Student: How does an antibody grip a surface that offers so little charge? This site on thioredoxin from Wallemia mellicola is largely tryptophan, methionine and prolines, with polar groups scattered around them. Here are the sequences.

Target: MTEIVHVKDLEQFKTLVGSSKPTIVKAEAEWCGPCKMIAPIVKKLADATPQVQFISFDVDEASDIAEALSIRSMPTFFLYKSGEKIDQFSGATPPQVQAFVKKAAELVQ

Starting antibody, heavy (HC) and light (LC) variable domains: VH: QVQLTESGPGLVAPSQSLSITCTVSGFSLTDYIVHWVRQPPGKGLEWLVVIYLDDSKDYNSALKSRLSISKDNSKSQVFLKMNSLQTDDTAMYYCAREFGMDYWGQGTTLTVSS VL: DIELTQSPATLSVTPGDSVSLSCRASQSVKKALHWYQQKSHESPRLLIKYASERFSGIPSRFSGSGSGTDFTLSINSVETEDFGMYFCQQSLKYPYTFGGGTKLEIK

Modelled complex:
């Protein structure tokens, strides 16, 4: 079972995305309907993809992370490996998220 | 292209039931939620109900006892039923998708009259 | 239910004027506030989602601001095609609710 780590501060964020394991980051908000709609699908993908780390943060709770990542719409997903941002997209359809997770899994050596 | 199209009976007598269909194209009902919203002539908009990707639903509580919603993903159709119609149910009925409702159908008029 | 109060009810302007339309919520809707335009005999058209995100294809003269209970739709240099009704809508809590509208009309 892959846990989605909920991150609250910028130092924890930097530590987690510094992993050599590909990391998918979900930026979300309590008021974001699409964020809530896609959450079960993200959980299912995380459970099926243990070789990829999944983390999330709430933009109102972790405003320092939200500012550092220049969040302009929600949800936004980021792909990190070894501290570097590889890709991002904003959207909430199942095919978009599935494709992004597949891309992350392909980075695993 | 994203399109939603409502179709319904037009004129219905009081106490009867409404059935209207929203046919969608350019997107899948497995990817986007759909709402029903109505607008009485010359008045504002009233949200009625939403159906989610997994067929769960949320209703306007004032109307919940009279409403049902369902969908058929393979036919790209969403169905609204409303029972016990009264004259104040006369309105334009719209389907729309998403949370900021980005695409709306053209609407179908329901007139409830004896 | 969360009540949305729009003001003014009517705004009479000359093309080229800049205007601001107000939407006040009875309790915080955070950023879950959307703006629509509706012309006579047409469906609503999404302008702004989540307080400030302009929908694809909407002219840059439209902008939205605010959070919590107070929201503003701004139209810089109104054009003749902008006349019509404007509604706000919240999507934080069920039932989703709409404001009563602001009519933008030619002076």
């Amino acid at each position: 079972m892959t846990e989605i780590v909920h991150v609250k501060d910028l130092e924890q964020f930097k530590t987690l995305v510094g992993s050599s394991k590909p990391t998918i980051v979900k930026a979300e908000a309590e008021w974001c309907g699409p964020c809530k709609m896609i959450a079960p699908i993200v959980k299912k993908l995380a459970d099926a993809t243990p070789q990829v780390q999944f983390i999330s943060f709430d933009v109102d709770e972790a405003s320092d992370i939200a500012e550092a990542l220049s969040i302009r719409s929600m949800p936004t997903f980021f792909l990190y490996k070894s501290g570097e941002k590889i890709d991002q997209f904003s959207g909430a359809t199942p095919p978009q998220v599935q494709a992004f997770v597949k891309k992350a899994a392909e980075l695993v050596q | 292209q994203v399109q939603l199209t409502e179709s319904g009976p037009g004129l219905v007598a009081p106490s009867q039931s409404l059935s209207i269909t929203c046919t969608v194209s350019g997107f899948s009902l497995t990817d986007y939620i759909v709402h029903w919203v109505r607008q009485p002539p010359g008045k504002g908009l009233e949200w009625l109900v939403v159906i989610y990707l997994d067929d769960s639903k949320d209703y306007n509580s004032a109307l919940k006892s009279r409403l049902s919603i369902s969908k058929d993903n393979s036919k790209s159709q969403v169905f609204l039923k409303m029972n016990s119609l009264q004259t104040d149910d006369t309105a334009m009925y719209y389907c729309a998708r998403e949370f900021g409702m980005d695409y709306w159908g053209q609407g179908t008029t329901l007139t409830v009259s004896s | 239910d969360i009540e949305l109060t729009q003001s003014p009810a009517t705004l009479s302007v000359t093309p080229g004027d800049s205007v601001s339309l107000s939407c006040r919520a009875s309790q915080s809707v955070k950023k879950a506030l959307h703006w629509y335009q509706q012309k006579s005999h047409e469906s609503p058209r999404l302008l702004i989602k989540y307080a400030s995100e302009r929908f694809s294809g909407i002219p840059s003269r439209f902008s939205g601001s605010g959070s919590g209970t107070d929201f503003t739709l701004s139209i810089n240099s109104v054009e003749t095609e902008d006349f019509g009704m404007y509604f706000c809508q919240q999507s934080l809590k069920y039932p989703y609710t709409f404001g009563g509208g602001t009519k933008l009309e030619i002076k």

Tutor: Such surfaces generally call for close nonpolar fit. Numbering runs sequentially along each chain. Initially, the LC surrounds target Trp31 and forms a salt bridge from its Lys30 to target Glu30, while the HC covers target Gly33, Pro34, Met37 and Thr93 through Pro95. Every structure and outcome here is predicted, not measured.

Student: What's the verdict on LC tyrosine 50 to arginine with LC leucine 92 to tyrosine?

Tutor: Unfavourable, with weaker predicted binding. Both original residues lie against target Trp31, and the variant has no reliable pose. Added charge or bulk could disturb that packing, but the two mutations can't be separated.

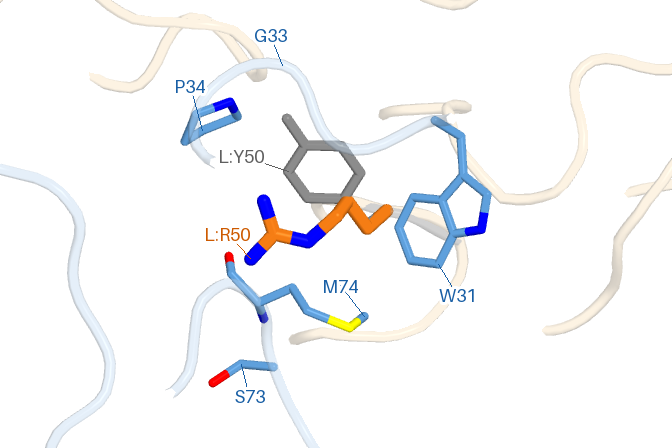
LC tyrosine 50 to arginine, overlaid on the parent pose near target Trp31 and Ser73, with the old side chain gray, the new orange and target residues blue. Here and below, any dashes link polar atoms that lie close in one sampled model; some don't hold up in repeat predictions, and the text doesn't count them.

Student: Does LC alanine 32 to proline leave affinity intact?

Tutor: No, predicted affinity drops. LC Ala32 sits against target Trp31, whereas the proline variant's placement is uncertain. Proline's rigid ring may distort this CDR-L1 loop.

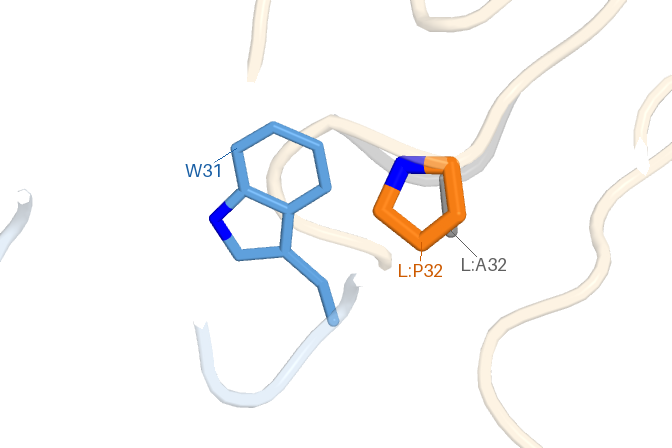
LC alanine 32 to proline, overlaid on the parent pose beside target Trp31.

Student: Say what LC leucine 92 to lysine does to the interaction.

Tutor: It loosens the modelled interaction. Leucine in CDR-L3 gives target Trp31 a nonpolar partner; with lysine, no dependable pose emerges. A flexible, charged chain probably covers the indole ring less well.

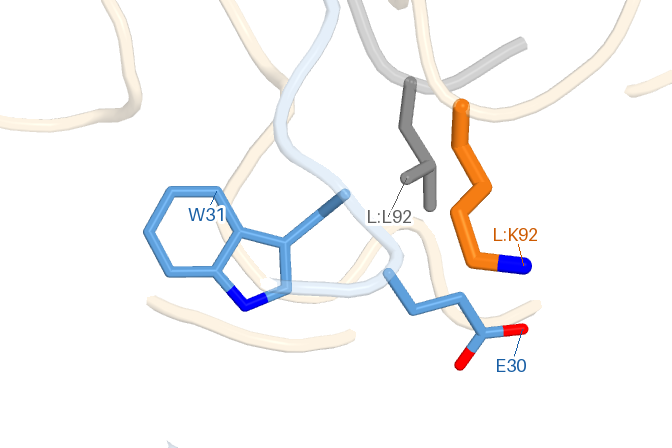
LC leucine 92 to lysine, near target Glu30 and Trp31.

Student: Does HC leucine 53 to glutamine weaken or strengthen the grip?

Tutor: Weakens it, by prediction. This CDR-H2 leucine touches target Met37 and Pro94, neither of whose side chains is a good partner for an amide. That may be why the variant docks ambiguously.

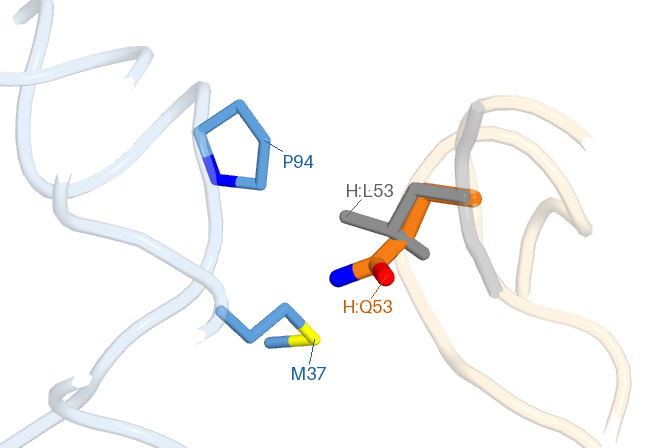
HC leucine 53 to glutamine, overlaid on the parent pose by target Met37 and Pro94.

Student: And the verdict on LC arginine 54 to serine?

Tutor: Favourable: predicted binding improves, and this becomes the parent sequence. Neither residue makes lasting contact with the target from this CDR-L2 position, so the contacts don't explain the gain.

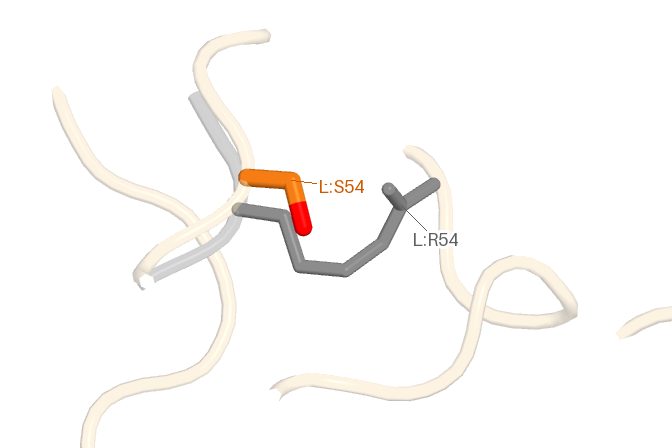
LC arginine 54 to serine, with no target residue close enough to show.

Student: Does affinity survive HC phenylalanine 99 to tyrosine?

Tutor: No, computed affinity falls. In the parent sequence, this CDR-H3 ring rests on target Gly33, Pro34 and Met37. Tyrosine adds only a hydroxyl, yet the pose becomes doubtful, suggesting little tolerance for extra length or polarity.

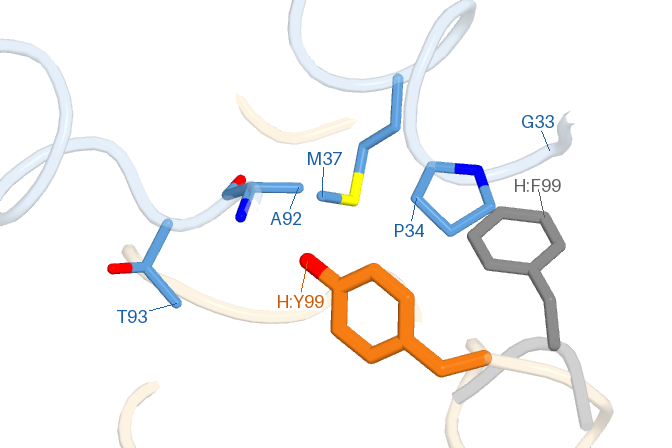
HC phenylalanine 99 to tyrosine, near target Gly33, Pro34 and Met37.

Student: What does LC glutamate 53 to glutamine do to the interaction?

Tutor: It is predicted to loosen it. Glutamate only grazes target Arg72 and Ser73, but the neutral amide leaves the complex poorly defined. Lost attraction to that arginine is plausible, although no salt bridge is seen.

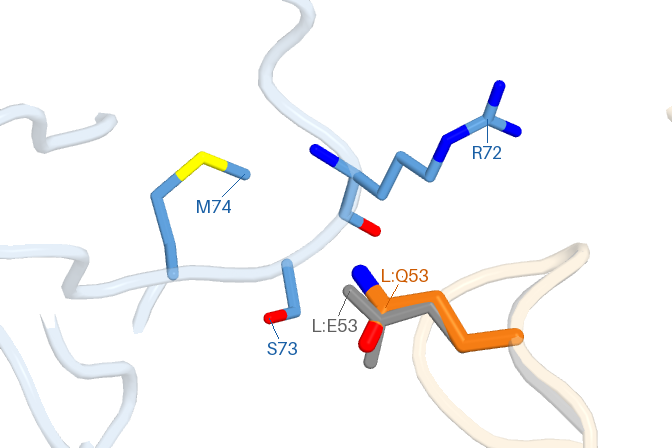
LC glutamate 53 to glutamine, overlaid on the parent pose near target Arg72 and Ser73.

Student: Is the grip weaker or stronger with HC phenylalanine 99 to methionine?

Tutor: Much weaker, in the prediction. No convincing pose replaces the ring's packing on target Gly33, Pro34 and Met37. Methionine is hydrophobic but not flat, so, taken with tyrosine, this suggests a preference for a plain aromatic face.

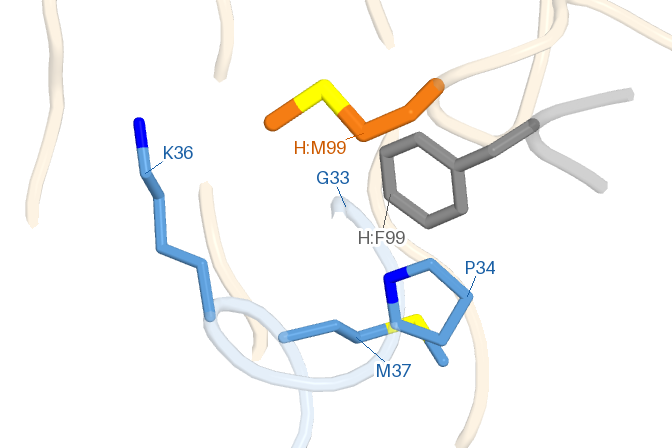
HC phenylalanine 99 to methionine, near target Gly33, Pro34 and Met37.

Student: What's the verdict on HC leucine 53 to glutamine, now that the parent sequence has LC Ser54?

Tutor: Strongly unfavourable, with far weaker predicted binding. Leucine still bridges target Met37 and Pro94, and glutamine again leaves the docking unresolved. Polarity seems unwelcome here in either background.

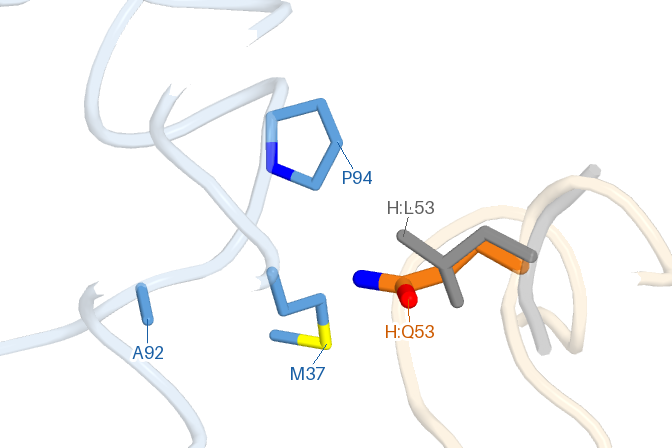
HC leucine 53 to glutamine, near target Met37, Ala92 and Pro94.

Student: Do HC threonine 30 to asparagine and HC aspartate 31 to glutamate together leave affinity intact?

Tutor: No, expected affinity drops. In CDR-H1, the threonine brushes target Pro94, while the aspartate lies along target Thr93, Pro94 and Pro95. The variant can't be placed reliably. A longer acid might fit that ridge poorly, but either mutation could be responsible.

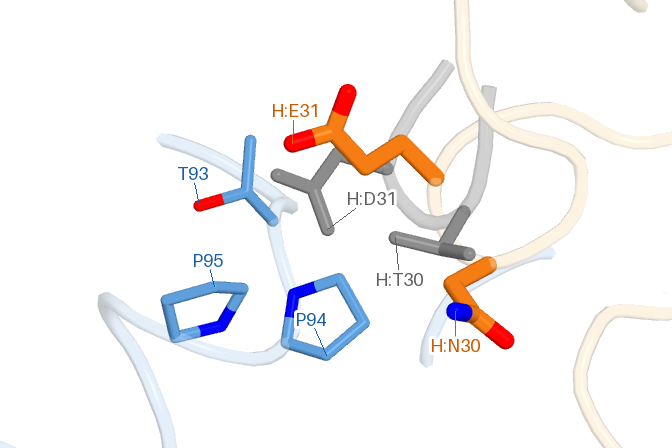
HC threonine 30 to asparagine and aspartate 31 to glutamate, by target Thr93, Pro94 and Pro95.

Student: Say what LC lysine 31 to threonine does.

Tutor: It greatly loosens the modelled interaction. Lysine lies against target Trp31, and the threonine variant has no trustworthy pose. Lysine's long hydrocarbon stem and positive tip can both suit an indole; threonine offers neither.

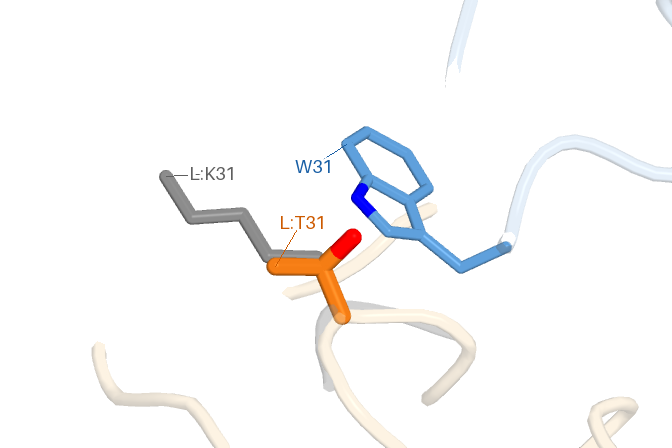
LC lysine 31 to threonine, overlaid on the parent pose beside target Trp31.

Student: Does HC glutamate 98 to aspartate weaken or strengthen the grip?

Tutor: Strengthens it, as computed, so it joins the parent sequence. Neither acid steadily touches the target. The shorter one might help position neighbouring HC Phe99, though the contacts offer no explanation.

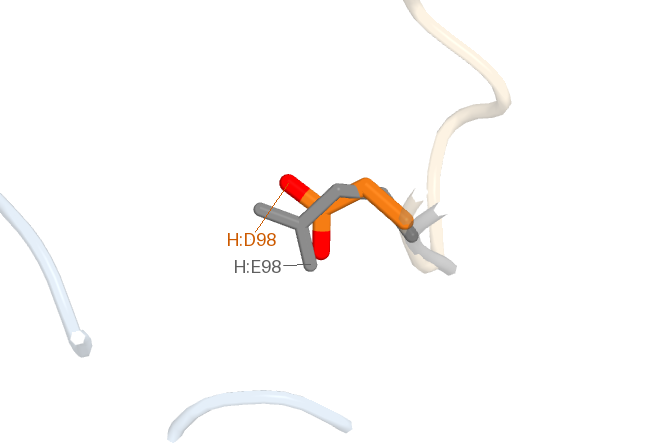
HC glutamate 98 to aspartate, with no target residue near enough to draw.

Student: Your verdict on LC leucine 92 to isoleucine?

Tutor: Unfavourable, with binding predicted to weaken. Both isomers contact target Trp31, so touching it isn't sufficient. Since lysine also loses here, the position probably needs leucine's shape as well as its nonpolar character.

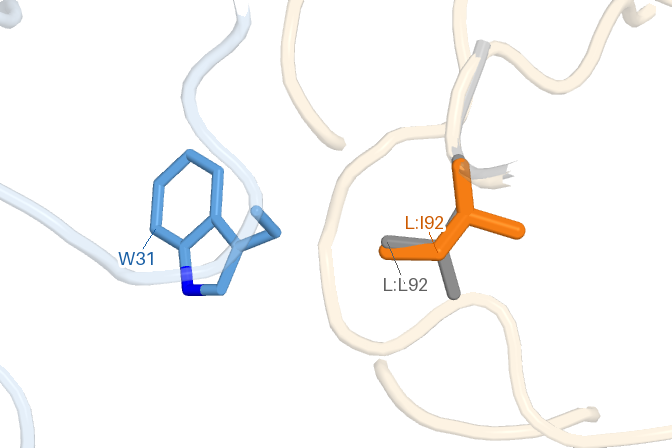
LC leucine 92 to isoleucine, against target Trp31.

Student: Is affinity intact after HC aspartate 58 to histidine?

Tutor: Predicted affinity actually increases, and the parent sequence takes this mutation. Neither residue engages the target consistently, but HC Tyr52, also in CDR-H2, now reaches target Met37. The benefit may be indirect, through better coverage of that methionine.

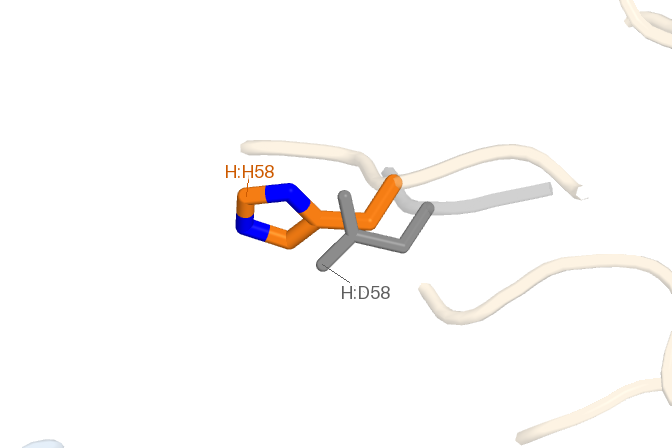
HC aspartate 58 to histidine, with no target residue in range.

Student: What does LC glutamate 53 to aspartate do to the interaction?

Tutor: Loosens it, in the model. Glutamate now rests on target Ser73; aspartate gives that up and only skims target Arg72. Alongside the glutamine result, this suggests that both reach and charge matter.

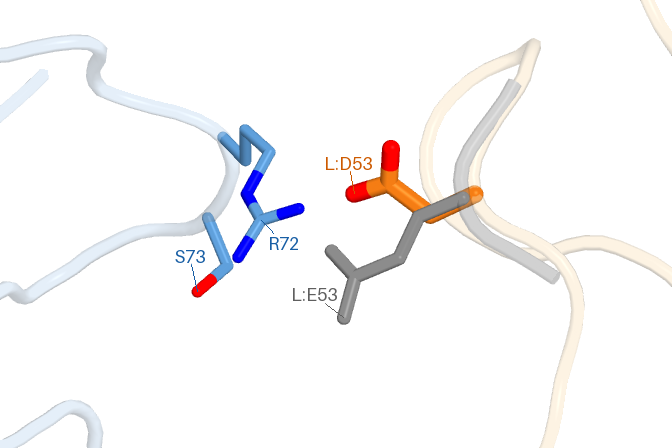
LC glutamate 53 to aspartate, near target Arg72 and Ser73.

Student: Do HC leucine 53 to valine and LC glutamate 53 to arginine together weaken or strengthen the grip?

Tutor: They weaken the predicted grip sharply. The original residues meet target Met37 and Pro94, and target Ser73, respectively; the variant's binding mode is unclear. Valine may be too short, and arginine may repel target Arg72, but neither is tested alone.

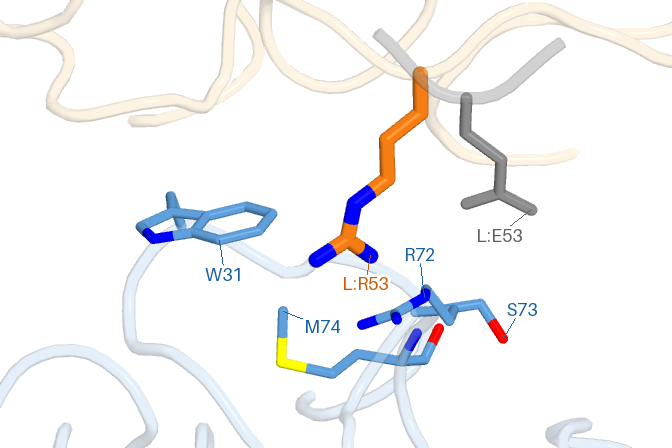
LC glutamate 53 to arginine, near target Trp31, Arg72 and Ser73.

Student: What's the verdict on HC leucine 53 to isoleucine with HC serine 56 to lysine?

Tutor: Favourable: predicted binding improves, and both are kept. Isoleucine preserves leucine's contacts with target Met37 and Pro94, consistent with a need for a nonpolar group this size. HC position 56 has no stable target contact before or after, and neither mutation can take the credit alone.

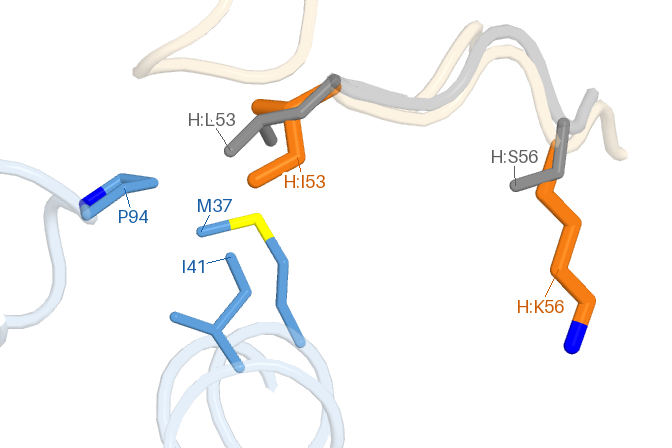
HC leucine 53 to isoleucine and serine 56 to lysine, with target Met37, Ile41 and Pro94.

Student: Which design is best overall?

Tutor: That last variant, combining LC Ser54 with HC Ile53, Lys56, His58 and Asp98. Its interface is confidently modelled, and its predicted binding is far better than at the start.

Final sequence: VH: QVQLTESGPGLVAPSQSLSITCTVSGFSLTDYIVHWVRQPPGKGLEWLVVIYIDDKKHYNSALKSRLSISKDNSKSQVFLKMNSLQTDDTAMYYCARDFGMDYWGQGTTLTVSS VL: DIELTQSPATLSVTPGDSVSLSCRASQSVKKALHWYQQKSHESPRLLIKYASESFSGIPSRFSGSGSGTDFTLSINSVETEDFGMYFCQQSLKYPYTFGGGTKLEIK

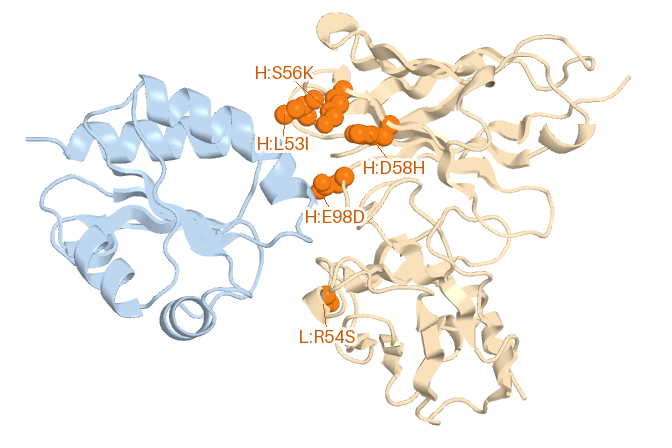
The final complex, with the target pale blue, the antibody pale orange and the changed side chains as orange spheres.

Student: So what does this target want from a binder?

Tutor: The predictions favor enclosing target Trp31 with LC Tyr50, LC Leu92 and the long LC Lys31, with LC Lys30 paired to target Glu30. Target Gly33, Pro34 and Met37 suit the plain ring of HC Phe99. Target Met37 and Pro94 suit leucine or isoleucine at HC 53, with HC Tyr52 also covering the methionine. HC Asp31 and HC Tyr32 meet the stretch around target Thr93, and LC Glu53 supplies a full-length acid near target Arg72 and Ser73.

They disfavor adding polarity at the nonpolar contacts, proline at LC 32, and even close substitutes at HC 99, LC 53 and LC 92. The predicted gains come from preserving that contact chemistry while varying nearby loop positions, most of which make no steady contact with the target.